Nanobody substitutions against a bacterial helix-turn-helix domain protein

Target, a bacterial helix-turn-helix domain protein (possibly one domain of it): MAENWENRKTSPYMRPAEAAEYVRLSVSTLAQMRVEQRGPKYFKAGGRVLYRLSDLEEWVESRIYVGTGSSLPKGASN

Starting binder, a nanobody (VHH): QVQLQESGGGLVQAGGSLRLSCAASGTIDGFFSMGWYRQAPGKERELVASIFRSGRINYADSVKGRFTISRDNAKNTVYLQMNSLKPEDTAVYYCAVVLLKRLEGGTFDLYWGQGTQVTVSS

The two are predicted to dock like this:
Amino acid sequence: MAENWENRKTSPYMRPAEAAEYVRLSVSTLAQMRVEQRGPKYFKAGGRVLYRLSDLEEWVESRIYVGTGSSLPKGASN
Amino acid sequence: QVQLQESGGGLVQAGGSLRLSCAASGTIDGFFSMGWYRQAPGKERELVASIFRSGRINYADSVKGRFTISRDNAKNTVYLQMNSLKPEDTAVYYCAVVLLKRLEGGTFDLYWGQGTQVTVSS
């Protein structure tokens, strides 16, 4: 059963496979974003790539408005 | 397709309180976050508060300590309790829902409510 939000326990740190599933990307797409220096922030611990939950969520949120100083773009989804 | 129904806006004196509600109906597969944004005349729409599927909450600095976002999972409804209202809180408040799509490039659907006016008189 899919618990869609709230009260679901989610790891504060995720390896690439878990992070990709959390943001609904393929692992290969997420890896390509790292190579291209775009996408969510990540860090390395002991040679392993890790993502913070908060960085993943902030990355998605940053893409849903044009940010400071700009009008909301015409044709925003919905 | 998601439909959003907002309610709870109105006219209130400074120092007063209002509670906004936003009920989501329709398919919420891929749900990622739900929140409140506001837009004052001549200004850009800005985030007020959001709640993520993880339960993590984000507030704009200008409302911390005065506004509280919450969600009723059974009703797919979010609330914004607004206390200690100030004239600068005057704006149209919009509910928004983000659904993530299973597509290359990390695309998402963004749904907005129609907006509800909050006016805070001095």

Residues are numbered sequentially along each chain, without an antibody scheme. The site is largely helical. The target offers a hydrophobic surface around Y22, V23, V60 and I64, flanked by acidic E57 and E61 and basic R24 and R63. The binder's CDR2 faces the acids, CDR3 extends between target R24 and I64, and CDR1 meets target W5 and Y22.

All structures and effects on binding described here are computed, with no experiment behind them. Each variant is built on and compared with the template, the best design so far, which is initially the starting nanobody. Substitutions are always in the binder.

1. F32→Y in CDR1, with R53→L and R56→K in CDR2, gives a large predicted loss. In the template, F32 rests against target Y22, E57 and V60, R53 lies on target W5 and Y22, and R56 forms a salt bridge with target E57. The variant cannot be placed reliably, so its contacts cannot show which substitution does the damage.

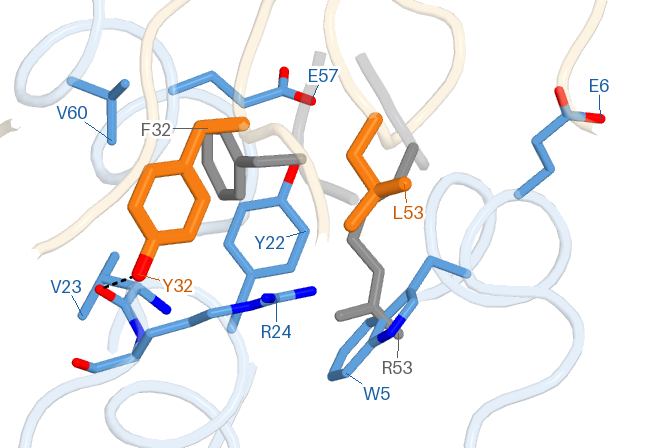
F32→Y and R53→L, with old side chains in gray, new ones in orange, and target residues including W5, Y22, E57 and V60 in blue. These views use one predicted model apiece and draw its polar contacts as dashes; the text follows the consensus of the predictions, so the two can differ.

2. F52→I in CDR2 and F108→Y in CDR3 leave predicted binding about the same. I52 still covers target E57 and E61, while Y108 stays on target R63 and I64 and adds hydrogen bonds to the backbone of R63 and Y65. The binder shifts, separating its F32 from target Y22 and its S50 from target E61, so the changes may cancel. The template stands.

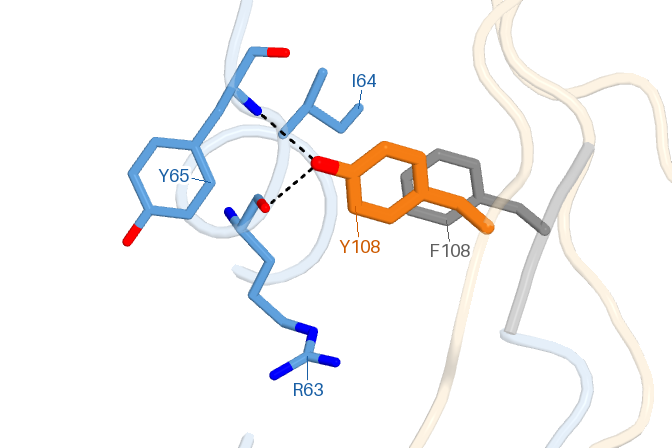
F108→Y beside target R63, I64 and Y65.

3. F52→Y with R102→F in CDR3 is computed to be unfavorable. Y52 keeps the old packing and adds a hydrogen bond to target E61. F102 lies along target R24, L25 and S26 but lacks the arginine's salt bridge to target E21, and binder G106 loses its backbone hydrogen bond to target R63. These losses may outweigh the new contacts.

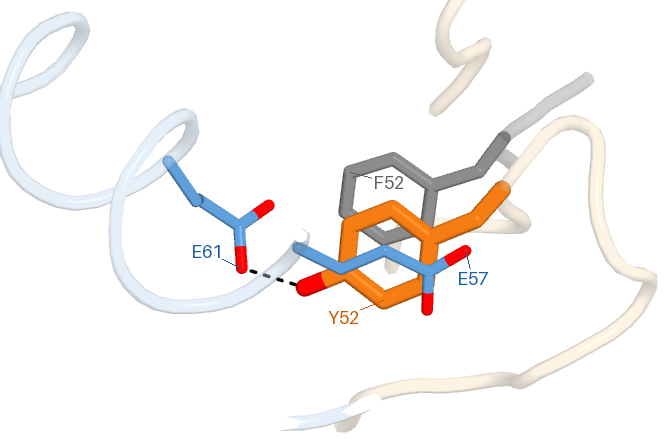
F52→Y beside target E57 and E61.

4. R53→K with R102→F is computed to be roughly neutral, and the template is retained. In a shifted pose, K53 keeps target Y22 but gives up target W5 and a backbone hydrogen bond with E6. F102 touches target R24, again without the E21 salt bridge. That bridge therefore looks dispensable, perhaps because R102 also brings its positive charge close to target R24.

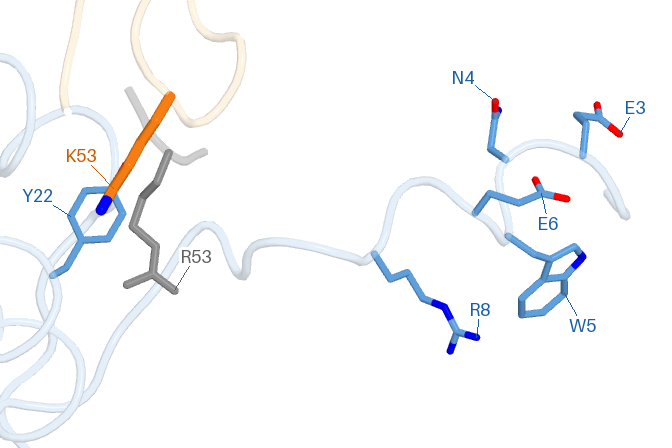
R53→K near target W5, E6, R8 and Y22.

5. D29→N in CDR1 and S54→G in CDR2 bring a large predicted loss. Template D29 pairs with target R24, and binder S54 sits against target L53 while hydrogen-bonding to target E57. Asparagine removes the charge and glycine the hydroxyl. Either could matter, but no dependable pose is available to separate them.

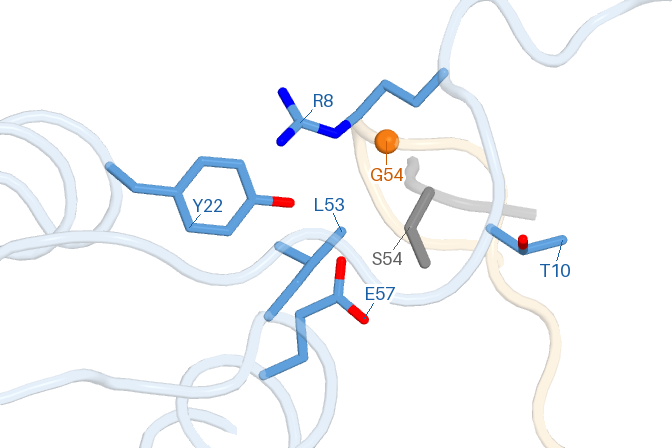
Binder S54→G near target Y22, L53 and E57.

6. The combination of F32→I, R56→K and N58→G is computed to be unfavorable. The binder moves, and I32 retains target Y22 and V60 but no longer reaches E57. K56 pairs with target E61 instead of E57, while G58 in CDR2 gives up the asparagine's hydrogen bond to E61. A looser fit to the acidic helix is a plausible cause.

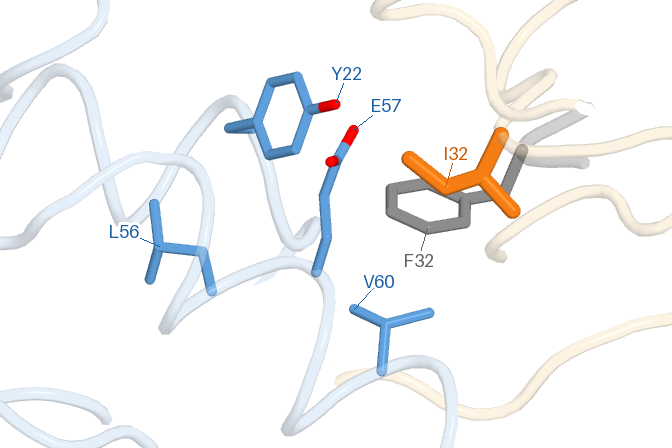
F32→I among target Y22, L56, E57 and V60.

7. S50→Y and R56→H, both in CDR2, produce a predicted loss. The small serine hydrogen-bonds to target E61, whereas tyrosine only grazes it in a shifted pose. H56 contacts target L53 and E57, but a hydrogen bond replaces the salt bridge to E57. Both the added bulk and a mostly uncharged histidine may suit these glutamates poorly.

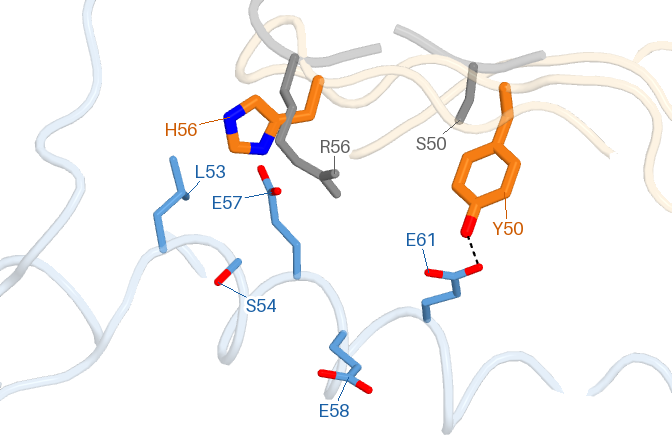
R56→H and S50→Y facing target L53, E57 and E61.

8. L100→F and F108→Q in CDR3 are computed to be unfavorable. Template L100 nestles against target V23 and R24, with a backbone hydrogen bond to R24, and F108 covers target R63 and I64. A larger ring and a polar amide could each disturb this packing, though the variant's pose is too uncertain to tell.

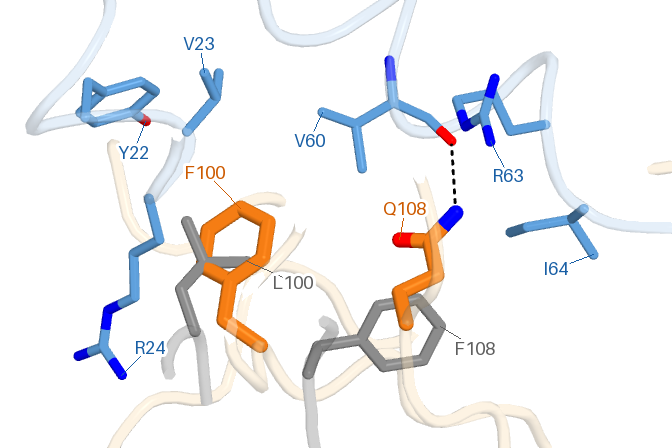
L100→F and F108→Q near target V23, R24, R63 and I64.

9. R102→H with T107→V in CDR3 makes little predicted difference and is not carried forward. H102 trades the salt bridge with target E21 for a hydrogen bond to target R24, and V107 reaches target K74 where threonine only brushed R63. As the pose adjusts, binder R45 and L100 gain target V66 and V60 respectively, but binder G106 loses its bond to R63.

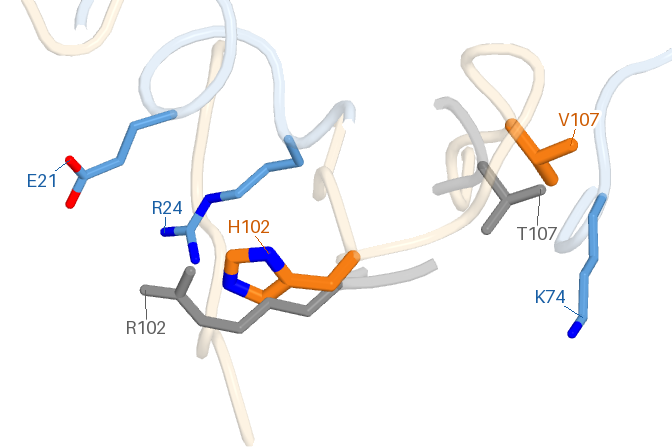
R102→H and T107→V with target E21, R24 and K74.

10. For R102→T with Y111→W in CDR3, the result is a predicted loss. T102 leaves target E21 and R24 for L25, and W111 finds target T68 and G69 where tyrosine had no lasting partner. The repositioned binder gains packing on target W59 and V60 through F108, but its S50 loses target E61 and its L100 loses target V23. The new contacts apparently fail to compensate.

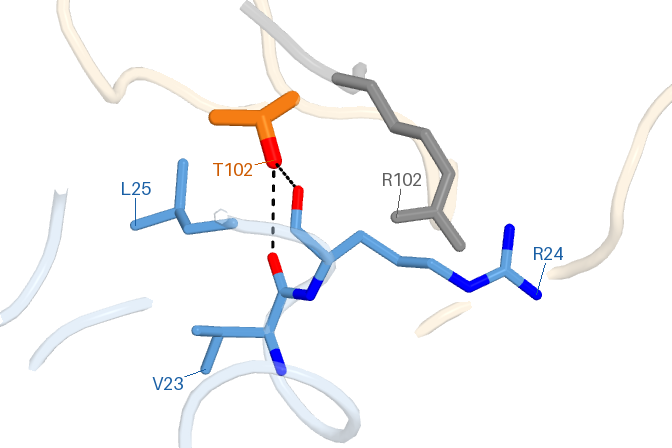
R102→T near target V23, R24 and L25, with the old binder laid onto the new pose.

11. R53→I and F108→I yield a predicted gain, and this variant becomes the template. I53 keeps target W5 and Y22 without the backbone bond to E6, and I108 keeps target R63 and I64. Elsewhere, binder L100 gains target V60, and framework R45 and W112 gain target V66. The compact hydrophobic side chains may let neighboring surfaces settle together, although neither substitution is tested alone.

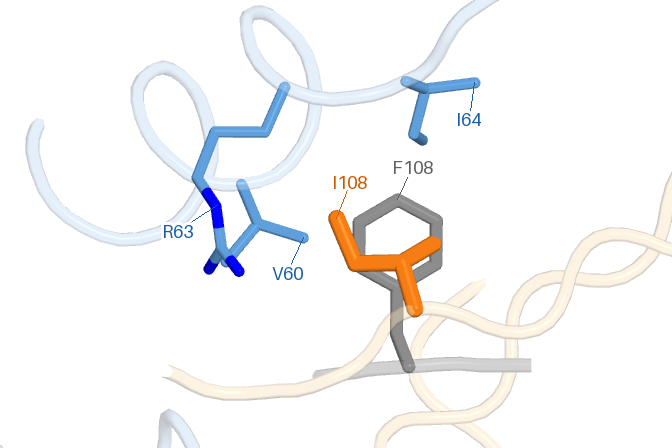
F108→I beside target V60, R63 and I64.

12. G30→A in CDR1 with R56→K is computed to be strongly unfavorable. Template G30 scarcely meets target R24, while R56 lies along target S54 and E57 and pairs with the latter. No trustworthy pose emerges. Lysine preserves the charge but lacks arginine's broad hydrogen-bonding group, and alanine may restrict the loop's backbone, so either could be responsible.

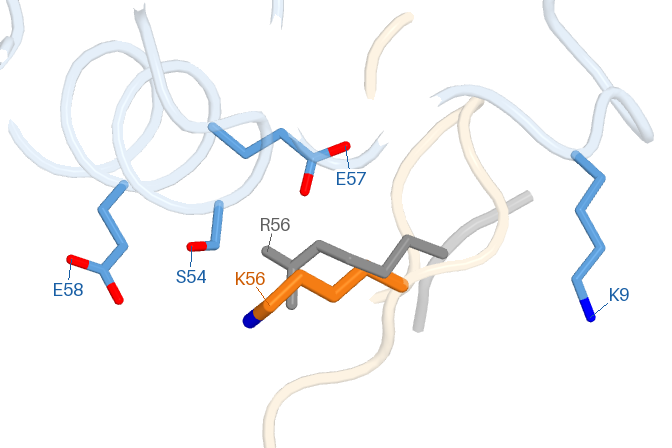
R56→K near target K9, S54, E57 and E58.

13. G105→T, G106→L and L110→V, all in CDR3, are computed to be favorable and enter the template. L106 replaces glycine's backbone hydrogen bond to target R63 with packing on target W59 and R63. T105 remains marginal, and V110 keeps target I64. The pose shifts, giving binder R56 a salt bridge to target E58 and binder N76 a hydrogen bond to target W5, while binder R45 and L100 release V66 and V60. Covering W59 plausibly helps, but its share is unresolved.

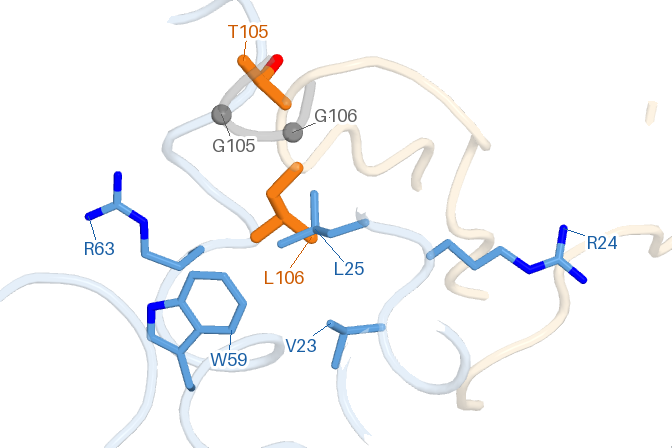
G106→L and G105→T near target L25, W59 and R63.

14. F31→W in CDR1 and F52→L cause a large predicted loss. W31 leaves target W5 and only skims E6 and R8, while L52 keeps target E61 but exchanges E57 for Y65. In the altered pose, binder L47 and S50 both lose E61. Disruption along the acidic helix seems to outweigh new contacts with target T29 and L72.

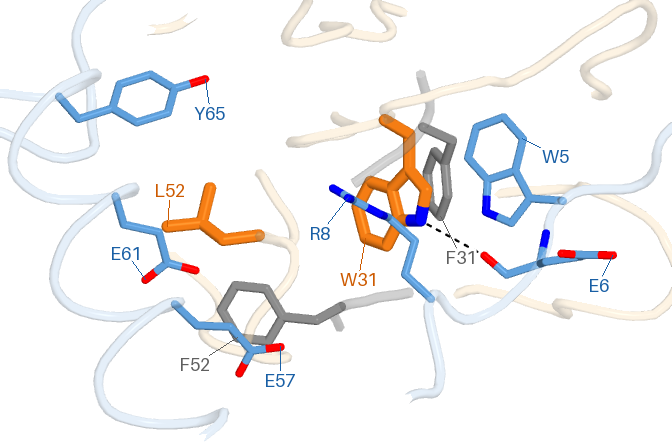
F31→W and F52→L with target W5, E57, E61 and Y65.

15. N58→R with L103→G in CDR3 gives a predicted gain, and both are carried forward. Where asparagine hydrogen-bonded to target E61, R58 forms salt bridges with target E58 and E61. A long cationic side chain suits these neighboring acids and is the likelier contributor. Position 103 hardly engages the target either way, but glycine may help the loop settle, as binder L100 and L106 both gain target V60.

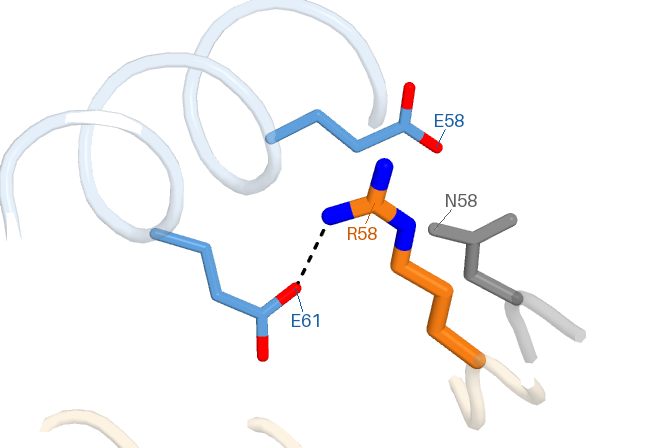
N58→R facing target E58 and E61.

16. E104→D and T107→S in CDR3 are computed to be about neutral, leaving the template unchanged. D104 preserves the hydrogen bond to target T29, which comes from the binder's backbone and so should tolerate a shorter side chain. S107 only brushes target S77, where threonine had no steady contact.

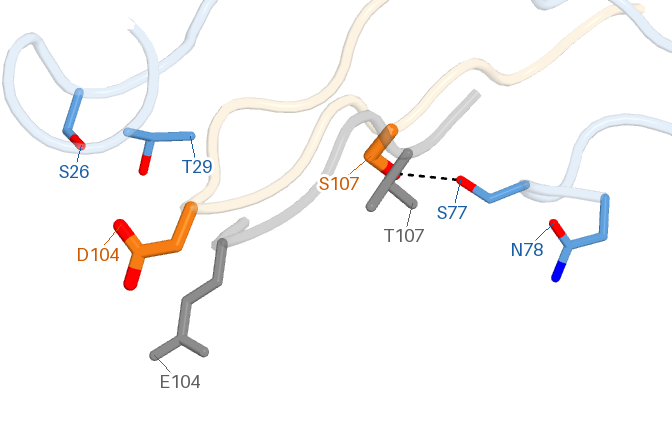
E104→D and T107→S near target S26, T29, S77 and N78.

17. With F32→L and L106→Y, the predicted loss is large. L32 holds target Y22 and V60 but loses E57, as isoleucine did. Y106 abandons target W59, V60 and R63 for L25. Binder L100 also loses V60, and binder R58 its salt bridge to target E58, suggesting a poorer fit to both the hydrophobic surface and the acids.

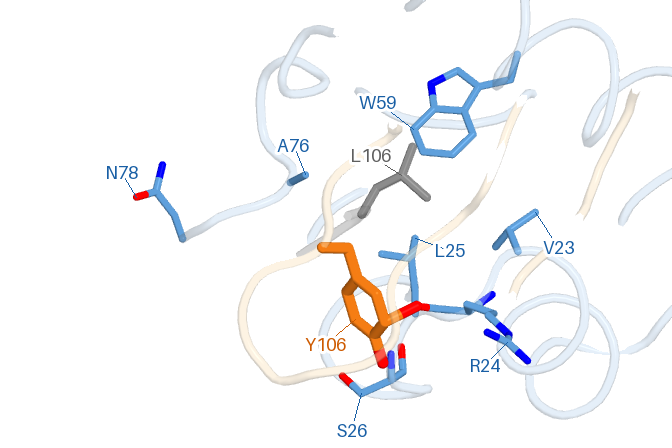
L106→Y near target V23, R24, L25 and W59.

The best design overall is variant 15, a large predicted gain over the start, with a confidently modelled interface. It carries R53→I, N58→R, L103→G, G105→T, G106→L, F108→I and L110→V.

Final sequence: QVQLQESGGGLVQAGGSLRLSCAASGTIDGFFSMGWYRQAPGKERELVASIFISGRIRYADSVKGRFTISRDNAKNTVYLQMNSLKPEDTAVYYCAVVLLKRGETLTIDVYWGQGTQVTVSS

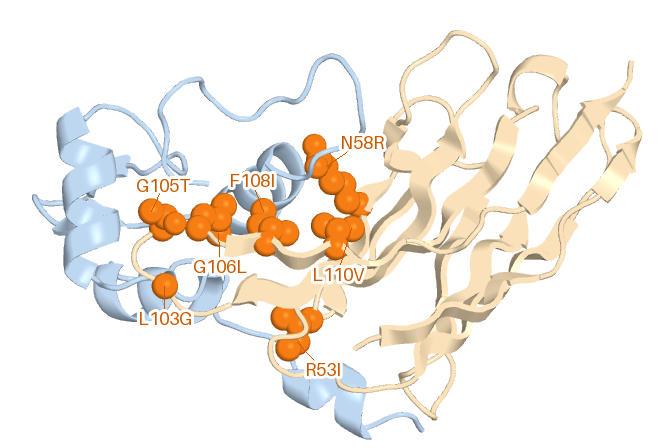
The whole final complex, with the target in pale blue, the binder in pale orange and side chains that differ from the start as orange spheres.

The predictions favor a binder that meets the target's acidic helix with arginines and small hydroxyl groups. Binder R56 and R58 span target E57, E58 and E61, binder S50 and S54 supply hydrogen bonds, and binder F52 lies across E57 and E61. Phenylalanine at binder position 32 links this helix to target Y22.

On the hydrophobic surface, the predictions favor aliphatic binder side chains: I53 on target Y22, L100 on V23 and V60, L106 on W59 and V60, and V98, I108 and V110 on I64. Framework Y37, R45 and W112 surround target V66. Binder positions 102, 104 and 107 appear more tolerant.

Changes to avoid, all inferred from combined substitutions, are replacing binder F32 or R56, removing the serines at 50 and 54, putting aromatic rings at 100 or 106, and placing glutamine at 108. New peripheral contacts bring no predicted gain when the binder's hold on target E57 and E61 loosens.